# Exploring a minibinder for Vibrio DinB

The target is the damage-inducible protein DinB from Vibrio.

Target sequence: MDVASNFKIIARYNQRMNLQLLSTCRSLSPAQLNRDTRSYFSSIFDMWNHMIVADRLMLQRLADNHIIITEKSLQSLELDEVNWPETDLDNLVGIRESIDHLIVDFSHCLTPEDCQKSLTYVTENAVTVTFTVNEFLLHWGNHQTHHRGQLTCVLSQFGLDYGVTDLPLIVPEAQG

Starting binder: MRRARPMTEAEADALFRRLMREAERRGFDVRNERLVRRLRVLHRRYVSLEGATPEEVIRRALNMQRFLAYLLGFGFAER

Computed backbone of the complex, before any changes:
């Protein structure tokens, strides 16, 4: 299985897990969603805001390097710098759904040839980095899963059942 | 340390000065007006939360500012 095929699975896993975890979060009050959980990003709202910003940045990096994603496709995902981070759960759900739909669409357009291309971007520390698309996608999927892991730990501490997380159960069509 | 009552305006102002000192200690460019404006927004947001402690406000603001740097430094070409 090549990297392009693997990322199709990761994109669907990401989408379905985000929907499942946001559904779980609906049982929490705004005060609970903002509560300092003593995790790195502090609150559930802060965690979701980080994951959204990170995914939006990954899409921008693809657009800047002309890898499938265009500036036009990102117009609907403009984050309001003045009012960010978002603290309305319904607004977060809408943003998350839109960004996940674009990631899934990107994954369906992705080819093995695309994965061999390079992309270059400037980090927040003014360092220029270059990766293959292969390396970039691996980092991206890993980042998503890492932070969802932090989130599920917090949800457990609130006593919530966030359901199954096993990839074969979330994306059964990925079984070979 | 959990606060039982809302911070006064004077307490919030003192806390913002602490936030700026900690930002400088962590290597943020505290003379950058865009950064200062963003830290002011984050400060106001986190100070208003029920039960906020000074330590919580500082930590959340600086951690979130790191993420907002993606929005501020985003793109490969100058505007």
């Amino acid at each position: 299985m090549d990297v392009a095929s693997n990322f199709k699975i990761i994109a669907r896993y990401n989408q379905r897990m985000n929907l499942q975890l946001l559904s779980t979060c609906r049982s929490l009050s705004p005060a609970q969603l903002n509560r300092d959980t003593r995790s790195y990003f502090s609150s559930i709202f802060d965690m979701w805001n980080h994951m959204i910003v990170a995914d939006r940045l990954m899409l921008q990096r693809l657009a800047d390097n002309h890898i499938i994603i265009t500036e036009k496709s990102l117009q609907s995902l403009e984050l309001d710098e003045v009012n960010w981070p978002e603290t309305d759960l319904d607004n977060l759900v809408g943003i998350r759904e839109s960004i996940d739909h674009l990631i899934v669409d990107f994954s369906h357009c992705l080819t093995p040839e695309d994965c061999q291309k390079s992309l270059t971007y400037v980090t927040e520390n003014a360092v220029t980095v270059t990766f293959t698309v292969n390396e970039f996608l691996l980092h991206w999927g890993n980042h998503q899963t890492h932070h969802r892991g932090q989130l599920t730990c917090v949800l457990s501490q609130f006593g919530l059942d966030y359901g199954v997380t096993d990839l074969p159960l979330i994306v059964p069509e990925a079984q070979g | 340390m959990r606060r039982a009552r809302p911070m006064t305006e004077a307490e919030a102002d003192a806390l913002f000065r602490r936030l700026m000192r900690e930002a400088e200690r962590r290597g943020f460019d505290v003379r950058n007006e865009r950064l200062v404006r963003r830290l002011r927004v984050l400060h106001r947001r986190y100070v208003s939360l029920e039960g906020a402690t000074p330590e919580e406000v500082i930590r959340r603001a600086l951690n979130m500012q790191r993420f907002l740097a993606y929005l501020l430094g985003f793109g490969f070409a100058e505007r």

All structures and binding changes here are computed rather than measured, reflecting how a prediction model rates each variant's interface.

## Trial 1

What happens when the binder's helix 2 receives R38I and L42P?

Result: A predicted loss. Originally, binder R38 hydrogen-bonds to the backbone of target E81, V82 and W84, while L42 rests against target P85. The variant cannot be placed reliably. Isoleucine's side chain cannot make those bonds and proline may distort the helix, so either could be responsible.

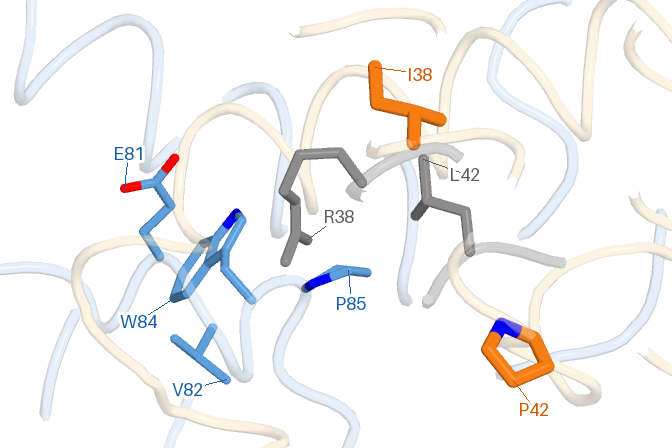
R38I and L42P overlaid on the earlier pose near target E81, V82, W84 and P85, with old side chains gray, new ones orange and target residues blue. Dashes in these pictures mark polar contacts in a single prediction; the description keeps to bonds found in a majority of the models.

## Trial 2

Does A69Q, in helix 3, make a difference?

Result: The ranking is essentially unchanged. Binder A69 has no consistent target contact, and the variant's placement is uncertain. The starting design remains the template, the running best on which each trial builds.

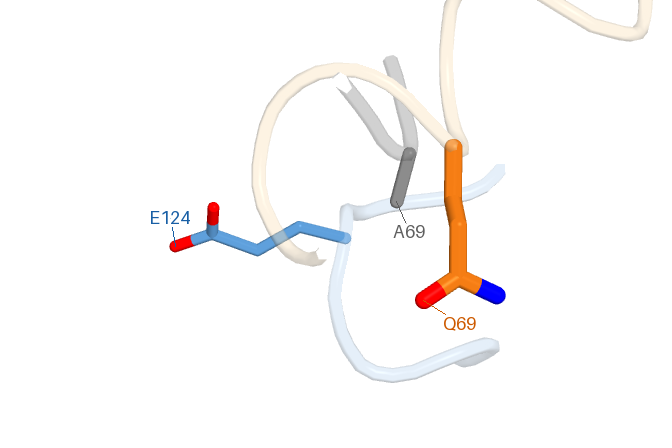
A69Q, shown with target E124.

## Trial 3

How does Y46K in helix 2 fare alongside the loop substitution F74T?

Result: The pair ranks lower. Binder Y46 hydrogen-bonds to target D46, whereas F74 has no steady partner. Losing the tyrosine is a plausible cause, but the substitutions are not separated and the new contacts are uncertain.

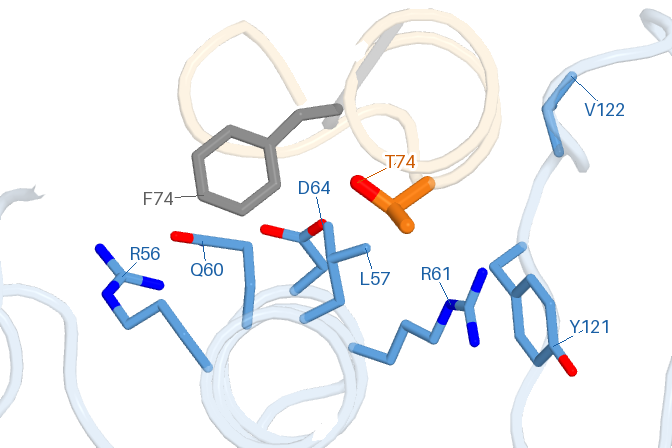
F74T overlaid on the earlier pose, with target residues including L57, Q60 and R61.

## Trial 4

What does R60L do in helix 3?

Result: The variant is predicted to bind more weakly. Binder R60 forms a salt bridge with target D46, hydrogen-bonds to target S43 and the N34 backbone, and lies against S42. No dependable pose emerges for leucine, which presumably cannot replace this polar network.

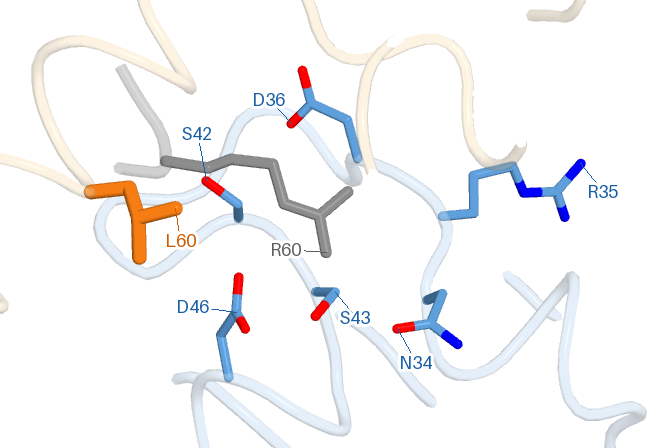
R60L overlaid on the earlier pose near target N34, S42, S43 and D46.

## Trial 5

What follows from R38H alone, in helix 2?

Result: A predicted gain, and this becomes the template. Of arginine's backbone hydrogen bonds, histidine keeps the one to target W84, and it still touches target E81. Nearby, binder R34 gains packing and R37 a salt bridge with that glutamate, while binder V41 meets target V82. The shorter side chain may let the helix settle against this target loop.

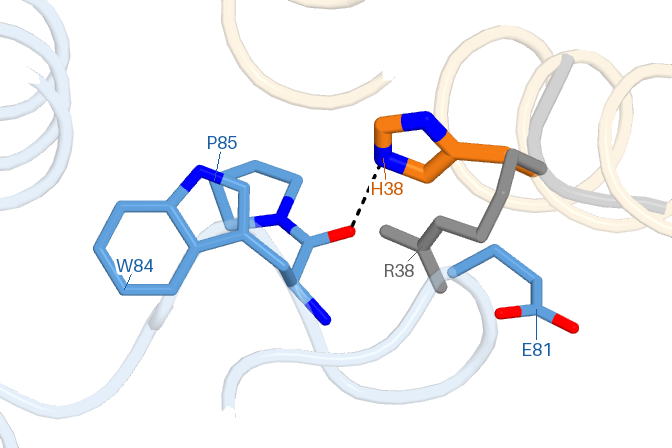
R38H near target E81, W84 and P85, with the old binder overlaid on the new pose.

## Trial 6

How does the neighboring substitution R37K compare?

Result: It ranks about level, so the template stays. Arginine's salt bridge to target E81 gives way to a glancing contact between lysine and target V82, suggesting that this bridge is dispensable.

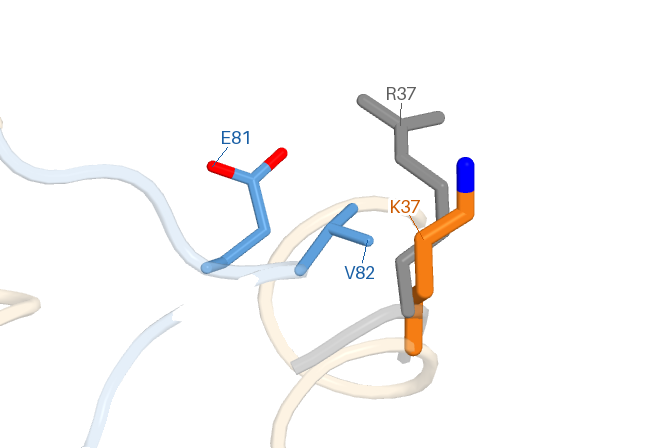
R37K beside target E81 and V82.

## Trial 7

What is the effect of L68K in helix 3?

Result: It is computed to be unfavorable. Binder L68 nestles against target L79 and W84. The variant's pose is unresolved, but a charged side chain probably suits these hydrophobic neighbors poorly.

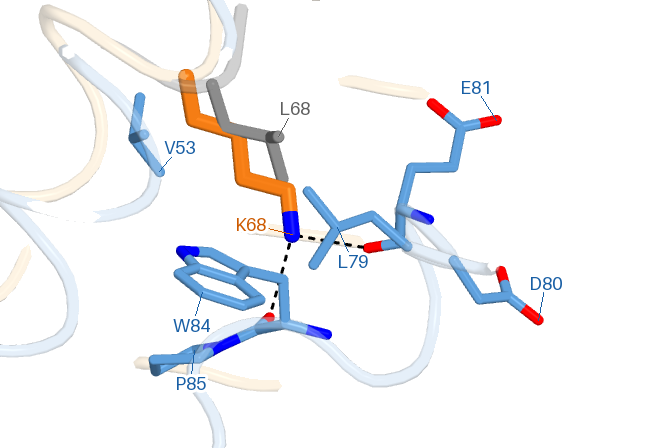
L68K with target residues including L79 and W84.

## Trial 8

What if tyrosine enters helices 2 and 3, through H38Y and E56Y?

Result: A large predicted loss, with no trustworthy pose. Binder H38 contacts target E81 and the W84 backbone, and tyrosine may be too bulky there. Binder E56 sits near the like-charged target D36, but any relief from removing that repulsion fails to rescue the pair.

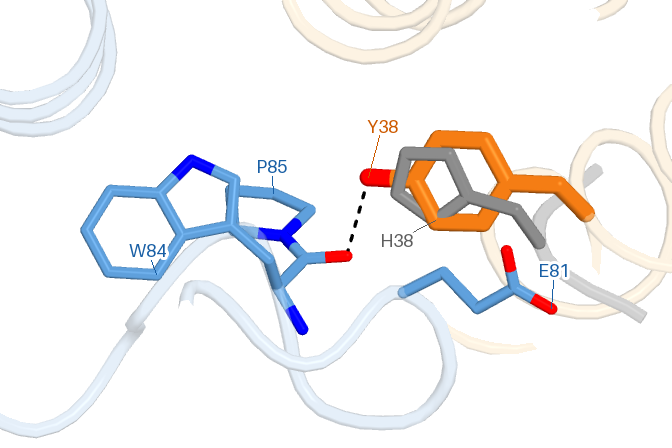
H38Y beside target E81, W84 and P85.

## Trial 9

Where do R45H in helix 2 and F67L in helix 3 leave the design?

Result: It ranks far higher, and both substitutions enter the template. Histidine keeps arginine's contact with target T87 but not P85. Where phenylalanine lay against target H50, leucine meets target V53 and A54, and binder F74 now reaches target E81. Leucine may fit that small nonpolar patch better, though neither substitution can be credited alone.

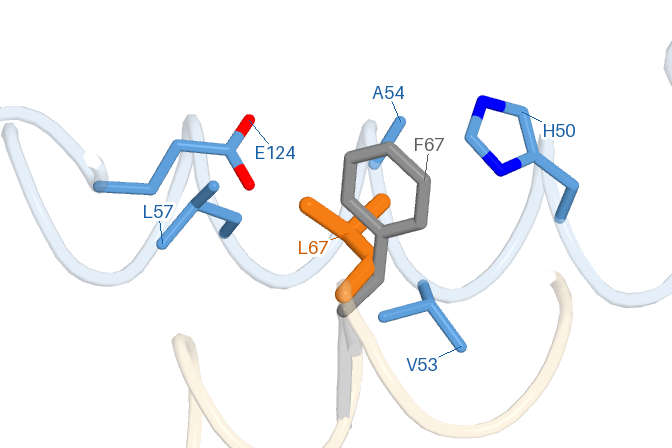
F67L near target H50, V53 and A54.

## Trial 10

What comes of combining the loop substitutions M7Y and R31E with L71F in helix 3?

Result: Binding is predicted to be much weaker. Neither loop position steadily touches the target, before or after. Binder L71 fits against target V53, R56, L57 and Q60, while phenylalanine retains only R56. Binder R34, V41 and L68 also lose packing, so the ring may be wedging the surfaces apart.

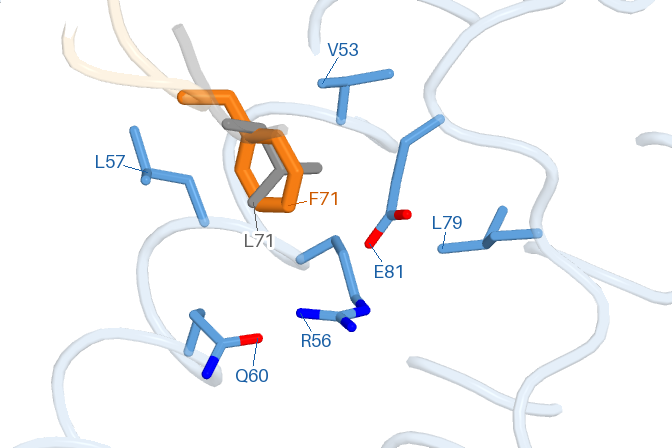
L71F near target V53, R56, L57 and Q60.

## Trial 11

How do R26Q in helix 1 and P54E and Q65F in helix 3 affect the design?

Result: The combination is computed to be favorable and becomes the template. None of these positions has a steady target contact in either design, so the contacts do not explain the gain.

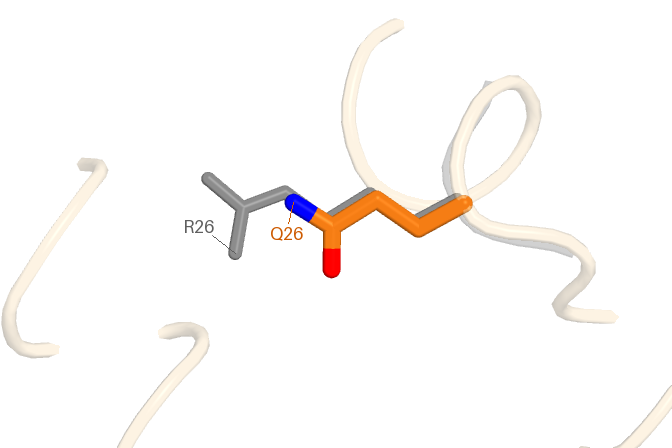
R26Q, with no target residue close enough to draw.

## Trial 12

What happens with Y46W in helix 2, plus E56D and Y70M in helix 3?

Result: The variant ranks far lower. Tryptophan preserves the hydrogen bond and packing with target D46, and aspartate still faces the negative target D36. Methionine, however, loses tyrosine's hydrogen bonds to target R61 and the V122 backbone, along with its packing against V122. That may be the main cost, although helix 2 contacts also rearrange.

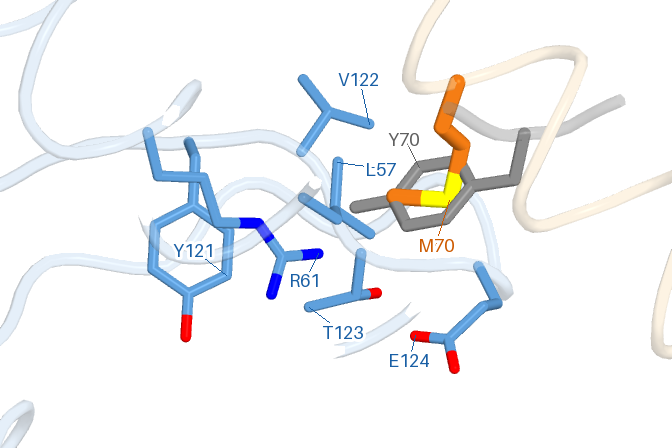
Y70M among target L57, R61, V122, T123 and E124.

## Trial 13

How does E56Y behave when paired with L72N, also in helix 3?

Result: The pair is computed to be strongly unfavorable. Tyrosine leans on target S42 instead of D36, and asparagine trades leucine's packing against target D80 for a hydrogen bond to the target's L79 backbone. The pose shifts, pulling binder H38 and V41 from their previous partners, which may outweigh the new contacts.

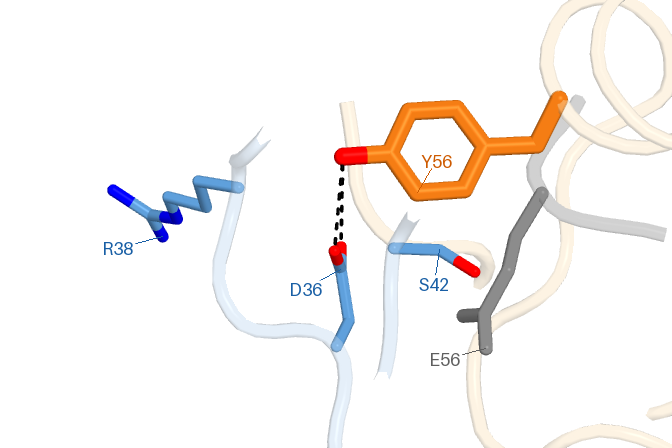
E56Y near target D36, R38 and S42.

## Trial 14

What does E55L change, near the start of helix 3?

Result: It brings a large predicted loss. Binder E55 forms a salt bridge with the target's R38, whereas leucine finds no steady partner, and binder M64 loses touch with target P85. As a lone substitution, this suggests the charge pair matters.

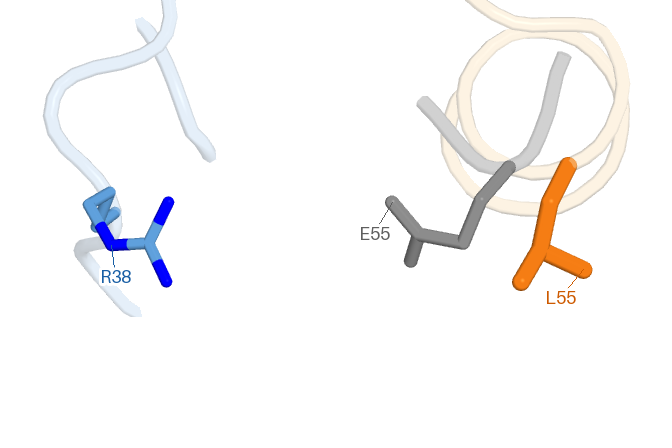
E55L beside target R38.

## Trial 15

Does R79K, in the binder's terminal loop, alter the prediction?

Result: There is no appreciable predicted change, and the template is kept. Neither side chain consistently contacts the target.

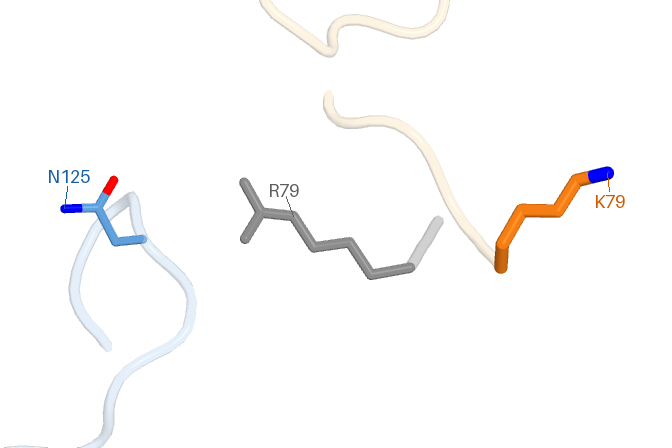
R79K, shown with target N125.

## The best design and what the target favors

The best design comes from trial 11. It carries R26Q, R38H, R45H, P54E, Q65F and F67L, ranks far higher than the start, and has a confidently predicted interface.

Final binder: MRRARPMTEAEADALFRRLMREAERQGFDVRNERLVRHLRVLHRHYVSLEGATEEEVIRRALNMFRLLAYLLGFGFAER

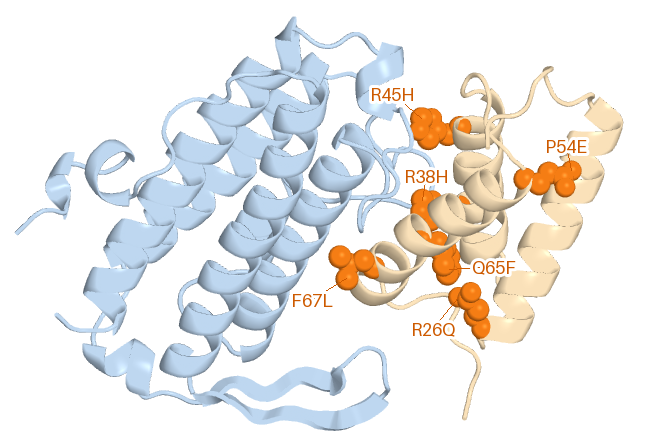
The final complex, with the target pale blue, the binder pale orange and side chains that differ from the start as orange spheres.

Along helix 3, the predictions favor a nonpolar center: binder L67, L68 and L71 cover target V53, A54, L57, L79 and W84. Polar contacts flank it. Binder E55 pairs with target R38, binder R60 with target D46, and binder Y70 hydrogen-bonds to target R61 and the V122 backbone.

Along helix 2, they favor histidine at binder position 38, which joins V41, L42 and H45 in following the target loop from E81 to T87. Binder Y46 adds a hydrogen bond to target D46.

The predictions argue against lysine at binder position 68 and against replacing the charges at 55 or 60 with leucine. More tentatively, because these substitutions come only in combinations, they discourage proline within helix 2, tyrosine at 38 or 56, methionine at 70 and phenylalanine at 71.